Side chain changes in a minibinder for a Longimicrobium DUF3293 protein

The target is a DUF3293 domain-containing protein from Longimicrobium.

Target sequence: MTTQTDPVILGDQELLEEYHRTDWSVETPAGTLHVRLDGEVPDESLRPSGIITAYNPASMPRSDEENRAADLELMRHVRSLGVAFRRTEAHGSDPAWTEPGFLLLGDVRPLLVELGLVFGQNAVVWVDGAGAVSLVCTRAGFAGRRPGQKIDL

Starting binder sequence: SEEEQQKFFEVFAKFFDKVDEKVRELYEEKLKKLNEEEQEKVLEPAVKEIVGEIRKYLKEKGFSEEYTGDKKAEHIYDLFLFKARLVNRSLANQ

Here is the predicted structure of the unmutated complex.
């Protein structure tokens, strides 16, 4: 339950609940696909992959200008590494709340964790080779985890 | 190994905090008075020093060449410099 302004700061368990209600839309050549923590990704072209955002570090809202600047920097960095990606948009419980991001294609889990740390994110979304979706911690102590650990339901 | 990778992420996060601290210090001392080109000339050596520190630490702790080699060091440098730029820009916007 966060906005692009700073009215509410959630604790770890509330954030986990919000992540589990989140739908990540992914723009692909075959159309828009959806990723959710309690689902599987059937499309083989997204196996494996992971989702990262530069928006709102630690789920703390900041200005649109700051978020857009960080988003551009993330895109430029991913391009410089030669990593293929798709545009994503996270849709939370509040239908007016959305958060842009990127799905990085391939066996990119270590890179995702590093980028999550760079952008101060609580976690990143990982889609494994079988299409299973999980959260991976990118903030020491978030949900009682260490960076790189999967966060179980 | 997964265990070595897990330990690396913890080390990475620790030294990443050092980048943040160093940039905040440099901002108060000199960066806020400089243009972007001049800021880069201050940030690059500071980041390179921290990359040397993490590389030395990883070697002392017995990490494999995957983490201590030149390719990984270049990767860490790119990420730490990227962080330094983000912190500097954030401070400039306050």

All structures and effects on binding are a computer model's plausible guesses, not measurements.

What happens when the starting binder takes p.Gln6His, p.Phe9Val and p.Lys83Asn? In helix 1, Gln6 meets target Arg146 and hydrogen-bonds to the Pro147 backbone, while Phe9 lies against target Pro110, Val113, Pro147 and Gly148. In helix 3, Lys83 grazes target Val118.

Result: The mutant is far inferior by the score, so the start is kept. Val9 reaches only target Pro110 and Val113, His6 loses the hydrogen bond, and Asn83 has no lasting partner. A looser helix 1 is a likely cause, though the changes are not separated.

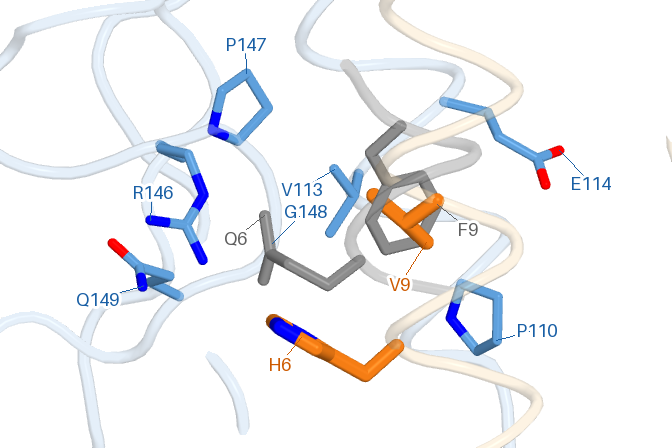
Binder changes p.Phe9Val and p.Gln6His near target Pro110, Val113, Arg146 and Pro147, with old side chains gray, new ones orange and target residues blue. Dashes in these pictures mark polar contacts in a single prediction; only those that persist from model to model count as bonds in the text.

How does the start respond to p.Gln5Phe, p.His75Leu and p.Leu86Tyr? Gln5 in helix 1 touches target Pro110. In helix 3, His75 hydrogen-bonds to target Glu114, and Leu86 rests on target Glu73 and Phe119.

Result: By the score, this is far inferior and is dropped. Phe5 and Leu75 find additional packing, but Leu75 cannot keep the hydrogen bond, and Tyr86 leaves target Phe119 to bond with Arg62. Binder Gln6 also shifts off its partners. These losses may outweigh the gains.

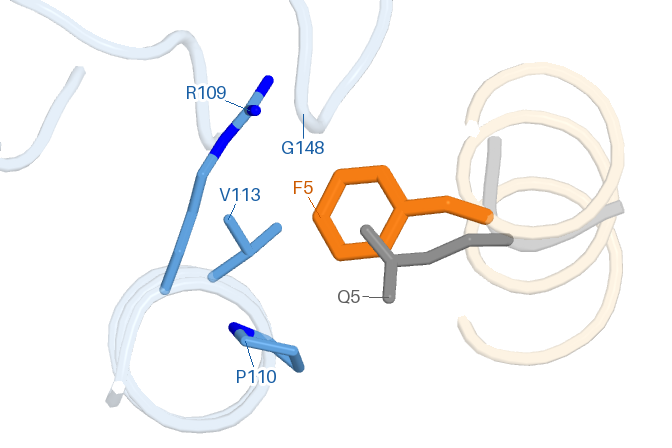
Binder p.Gln5Phe beside target Arg109, Pro110 and Gly148.

What does p.Phe9Arg do alone, replacing the binder's ring between target Pro110, Val113, Pro147 and Gly148?

Result: It is far inferior to the start by the score, and the binder can no longer be placed reliably. This largely nonpolar hollow probably cannot compensate for burying a charge.

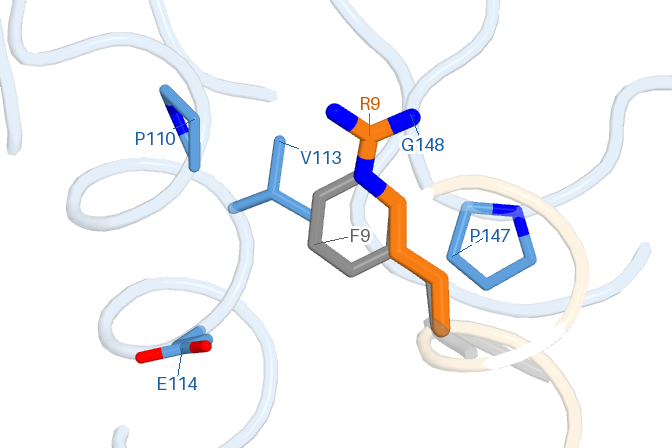
Binder p.Phe9Arg among target Pro110, Val113 and Pro147.

How do p.Phe8Met, p.Leu79Phe and p.Arg89Glu compare with the start? Binder Phe8 in helix 1 brushes target Glu114. In helix 3, Leu79 touches target His77 and Glu114, and Arg89 forms a salt bridge with target Glu73.

Result: Superior by the score, this mutant becomes the best design so far. Phe79 contacts target Leu111, Glu114, Leu115 and Val118, Met8 has no regular partner, and Glu89 sits near the like charge of target Glu73. The larger ring plausibly fills a hydrophobic patch, but its effect is not isolated.

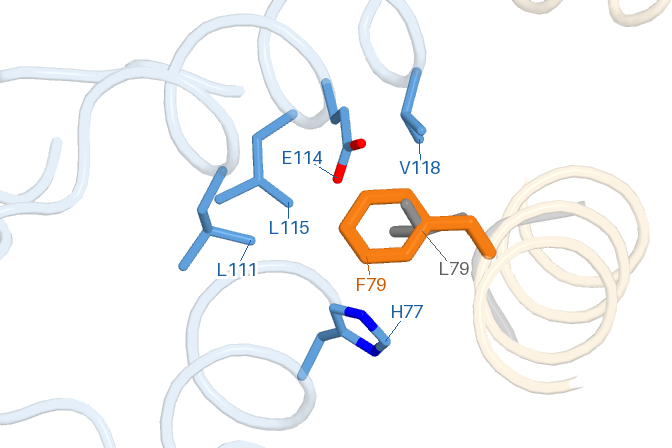
Binder p.Leu79Phe with target His77, Leu111, Leu115 and Val118.

What follows from adding p.Asn93Thr? Binder Asn93, at the end of helix 3, skims target Glu65, Glu66 and Ala69.

Result: The score is about level, and the change is not kept. Thr93 rests on target Glu66, probably too near the rim to matter much.

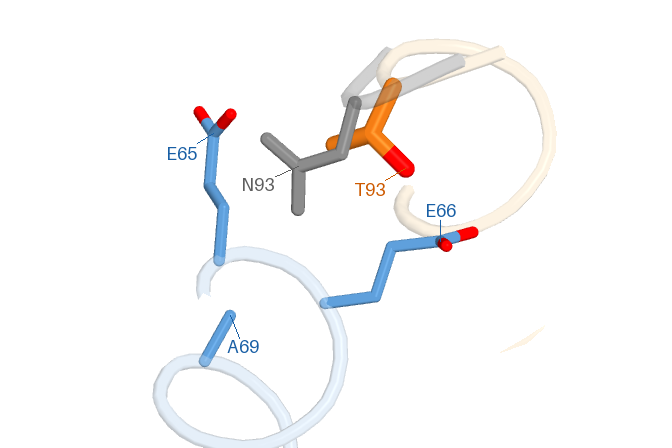
Binder p.Asn93Thr near target Glu65, Glu66 and Ala69.

What is the effect of p.Met8Phe with p.Phe82Ile? Binder Met8 makes no lasting target contact, while Phe82 in helix 3 meets target Glu73, His77, Val118 and Phe119.

Result: The pair is superior by the score, and both changes are carried forward. Ile82 retains target His77, Val118 and Phe119, binder Phe79 gains target His77, and binder Arg85 pairs with target Glu73. A smaller side chain at 82 may let its neighbors settle, although Phe8 could also contribute.

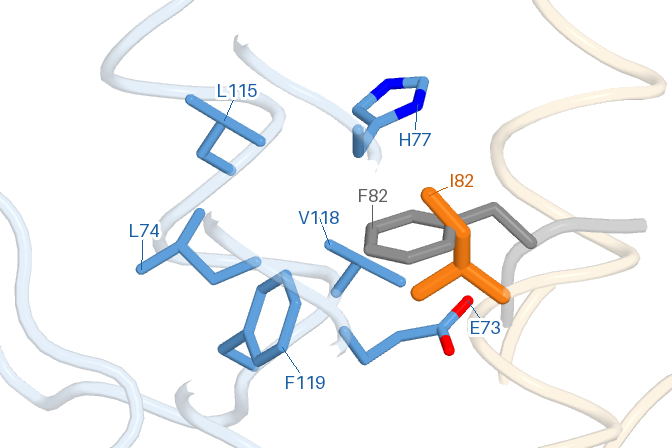
Binder p.Phe82Ile with target Glu73, His77, Val118 and Phe119.

How does p.Phe9Ile fare? In the best design so far, Phe9 touches target Pro110, Val113, Glu114, Pro147 and Gly148.

Result: The mutant is inferior by the score, so Phe9 stays. Ile9 keeps target Val113, Glu114 and Pro147 but misses Pro110 and Gly148. Hydrophobicity alone seems insufficient: like valine, isoleucine covers less of the hollow than a broad ring does.

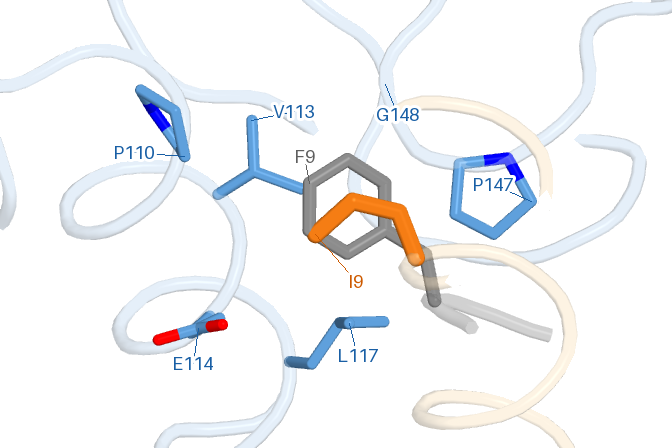
Binder p.Phe9Ile among target Pro110, Val113, Pro147 and Gly148.

What comes of p.Gln6Glu with p.Phe12Ile, both in helix 1? Binder Gln6 contacts target Arg146 and the Pro147 backbone, while binder Phe12 leans on target Glu114.

Result: The pair proves inferior by the score and is set aside. Glu6 gains a salt bridge to target Arg146 but loses the backbone hydrogen bond, and Ile12 only grazes target Leu117. A surface ion pair may not repay the lost bond and packing.

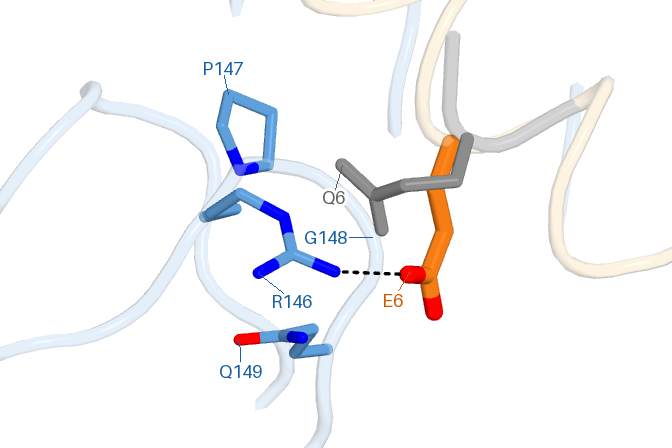
Binder p.Gln6Glu beside target Arg146 and Pro147.

Where do p.Phe79Leu and p.Leu86Asp leave the binder? Phe79 spans target His77, Leu111, Glu114, Leu115 and Val118, and Leu86 touches target Ala70 and Phe119.

Result: They leave it far inferior by the score, and neither is kept. Leu79 falls short of target Leu111 and Leu115, while Asp86 merely brushes target Arg62. Both changes give up nonpolar contact, so either or both could be responsible.

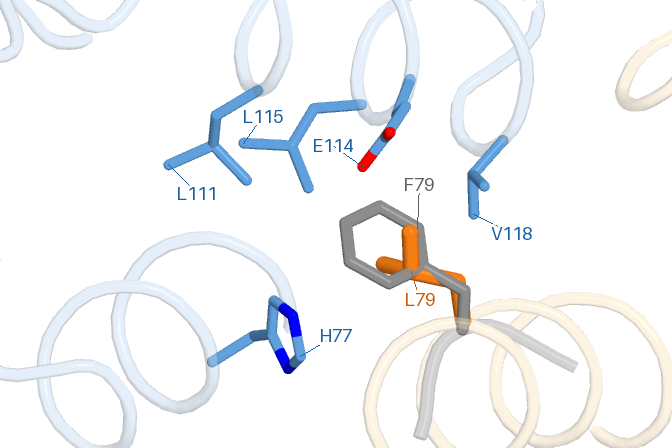
Binder p.Phe79Leu with target His77, Leu111, Leu115 and Val118.

What if p.Ile82Phe is made alone? Binder Ile82 sits against target His77, Val118 and Phe119.

Result: By the score, the reversal is inferior, so Ile82 stays and earns credit of its own. Phe82 adds contact with target Glu73, but binder Arg85 loses its salt bridge there and binder Leu86 loses target Ala70. The ring probably crowds its neighbors.

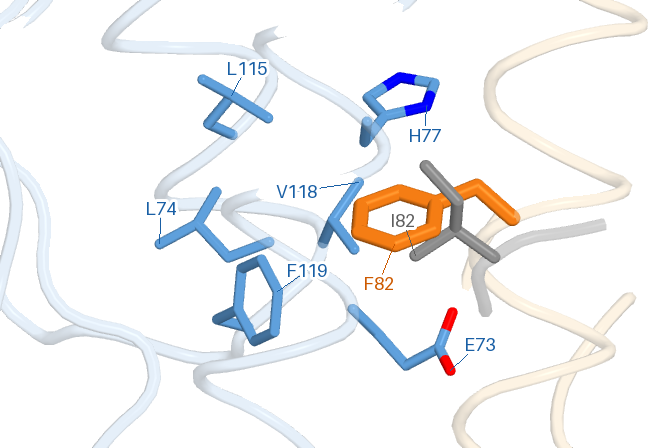
Binder p.Ile82Phe with target Glu73, His77, Val118 and Phe119.

How do p.Gln6Thr and p.Phe8His perform? Binder Gln6 engages target Arg146 and the Pro147 backbone, whereas binder Phe8 scarcely reaches target Glu114.

Result: The mutant roughly ties by the score and is not adopted. Thr6 touches target Arg146 without the backbone bond, and binder Glu3 pairs with that arginine. The bond thus appears replaceable, and position 8 tolerant.

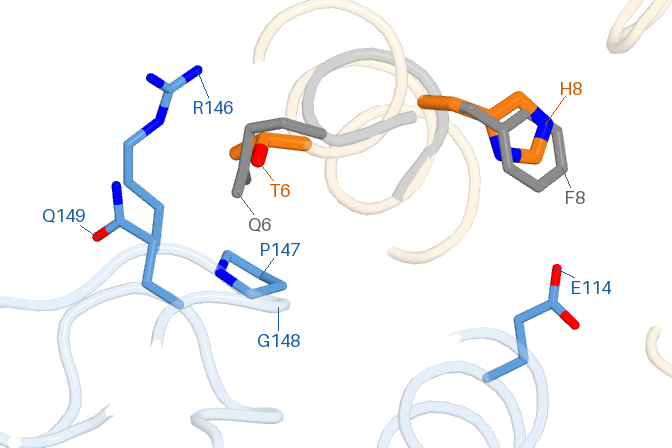
Binder p.Gln6Thr and p.Phe8His near target Glu114, Arg146 and Pro147.

What do p.Glu10Gln, p.Phe79Arg and p.Leu86Trp do together? Binder Glu10 in helix 1 forms a salt bridge with target Arg146. Binder Phe79 covers the patch around target Leu111 and Leu115, and Leu86 meets target Ala70 and Phe119.

Result: Far inferior by the score, the mutant is discarded. No dependable arrangement of the complex emerges, so there are no contacts to inspect. A buried charge at 79, excess bulk at 86 and the missing salt bridge are all possible causes.

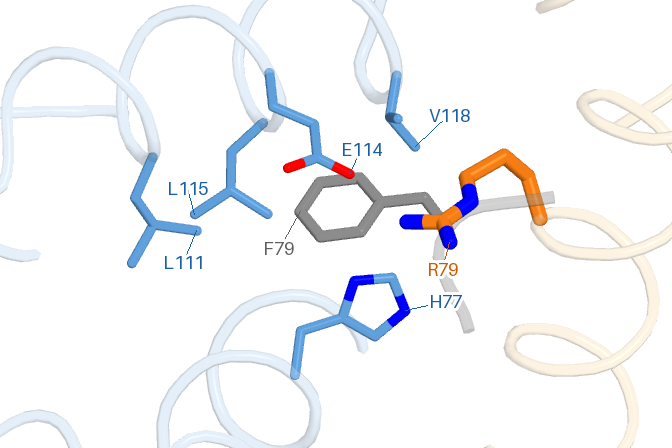
Binder p.Phe79Arg with target Leu111, Glu114, Leu115 and Val118.

What does p.His75Lys bring, given that binder His75 both lies against and hydrogen-bonds to target Glu114?

Result: The score is essentially unchanged, and His75 is retained. Lys75 finds no stable partner, but binder Lys72 pairs with target Glu114 and binder Phe12 gains target Leu117 and Val118, which may compensate.

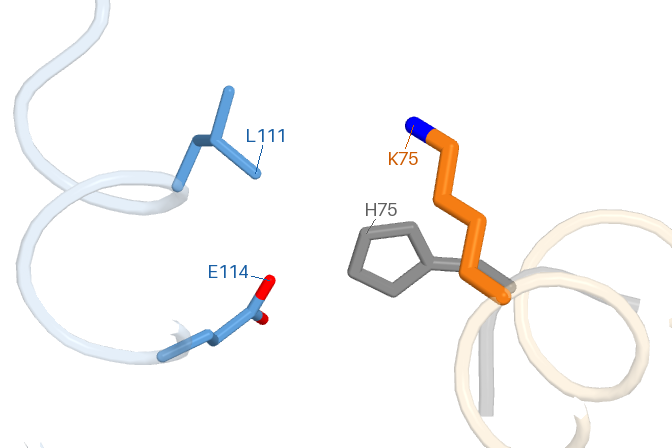
Binder p.His75Lys near target Leu111 and Glu114.

How does the binder take p.Phe12Asn with p.Asn93His? Phe12 touches target Glu114, and Asn93 touches target Glu66.

Result: The mutant is comparable by the score, so the best design so far stands. Asn12 makes only faint contact with target Glu114, and His93 keeps target Glu66. Neither position seems to carry much of the interface.

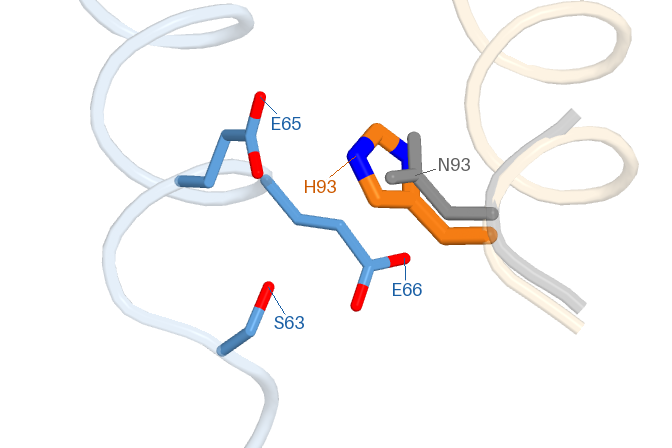
Binder p.Asn93His near target Ser63, Glu65 and Glu66.

What is the outcome of p.Glu89Arg? Binder Glu89 currently has no persistent contact with the target.

Result: The mutant is superior by the score and becomes the best design so far. Arg89 restores the salt bridge to target Glu73, which binder Ile82 now also touches. Complementary charge is the likely reason, suggesting that Glu89 was earlier a cost masked by its companion changes.

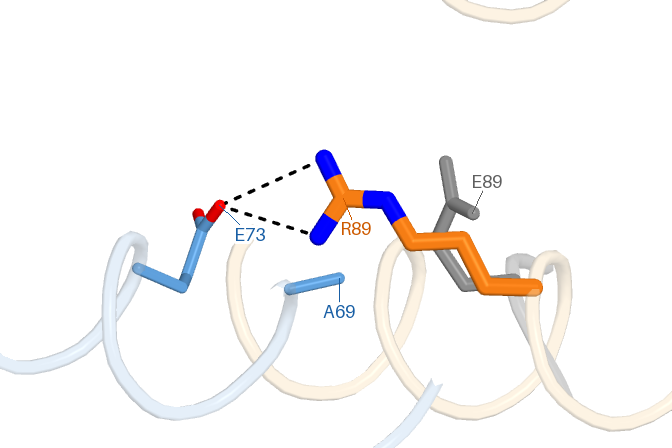
Binder p.Glu89Arg beside target Ala69 and Glu73.

What about p.His75Asp with p.Lys83Arg? Binder His75 hydrogen-bonds to target Glu114, and Lys83 lies along target Val118.

Result: By the score there is little difference, and neither change is kept. Arg83 hydrogen-bonds to the backbone of target Leu117 and Val118, while Asp75 disengages and binder Phe79 loses target Leu111. Gains and losses may cancel.

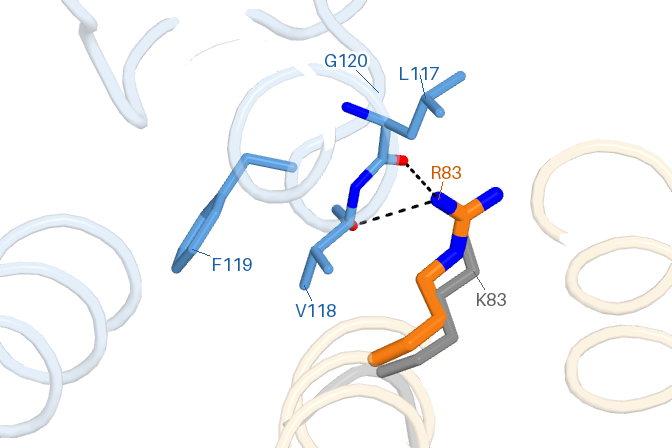
Binder p.Lys83Arg beside target Leu117, Val118 and Phe119.

How do p.Ala73Arg, p.Phe79Leu and p.Ile82Phe fare together in helix 3? Binder Ala73 has no regular target partner. Phe79 covers target His77, Leu111, Glu114, Leu115 and Val118, and Ile82 meets target Glu73, His77, Val118 and Phe119.

Result: This combination is far inferior by the score and is rejected. Arg73 stays unengaged, Phe82 has the same partners as Ile82, and Leu79 loses target Leu111 and Leu115. Too little bulk at 79 and too much at 82 would fit the earlier mutants.

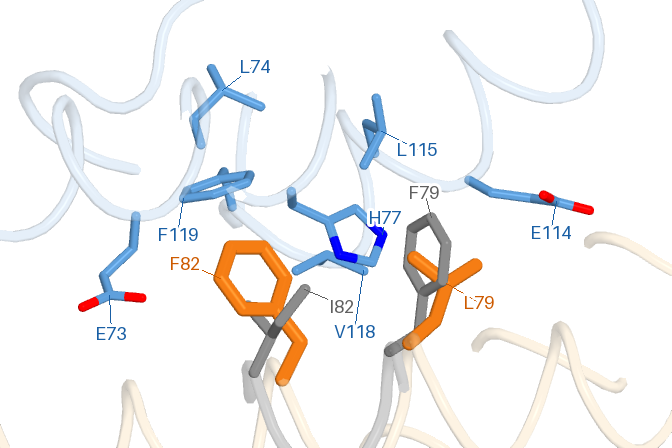
Binder p.Ile82Phe and p.Phe79Leu with target His77, Leu115, Val118 and Phe119.

The best design overall is the one produced by p.Glu89Arg: SEEEQQKFFEVFAKFFDKVDEKVRELYEEKLKKLNEEEQEKVLEPAVKEIVGEIRKYLKEKGFSEEYTGDKKAEHIYDFFLIKARLVNRSLANQ

It is far superior to the start by the score and has a confidently predicted interface, yet differs only by p.Leu79Phe and p.Phe82Ile.

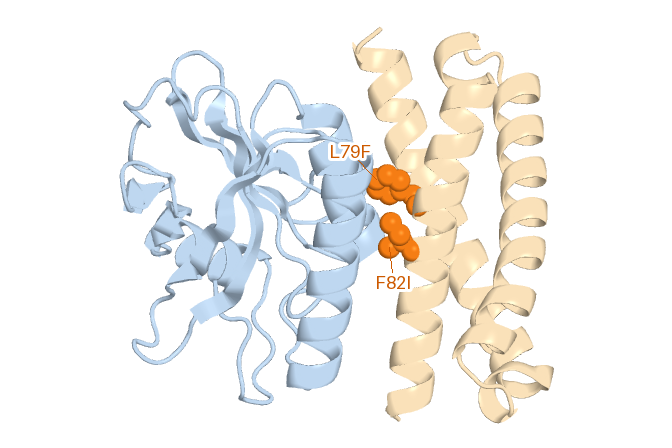
The whole final complex, with the target pale blue, the binder pale orange and side chains that differ from the start as orange spheres.

The predictions favor a binder whose hydrophobic side chains are sized to their sites. Phe9 spans the hollow between target Pro110, Val113 and Pro147. Phe79 reaches target Leu111 and Leu115, although it is only ever changed alongside other residues. At binder position 82, facing target His77, Val118 and Phe119, isoleucine is preferred to phenylalanine. Binder Leu86 appears suited to target Phe119, again judging from combined changes, and position 89 favors arginine opposite target Glu73.

Binder positions 6, 8, 12, 75, 83 and 93 accept some substitutions with little predicted effect, and extra polar bonds there bring no clear gain. The predictions argue against smaller or charged residues at 9 and 79, an aromatic ring at 82, an acid at 89 and, more tentatively, acidic or bulky aromatic residues at 86.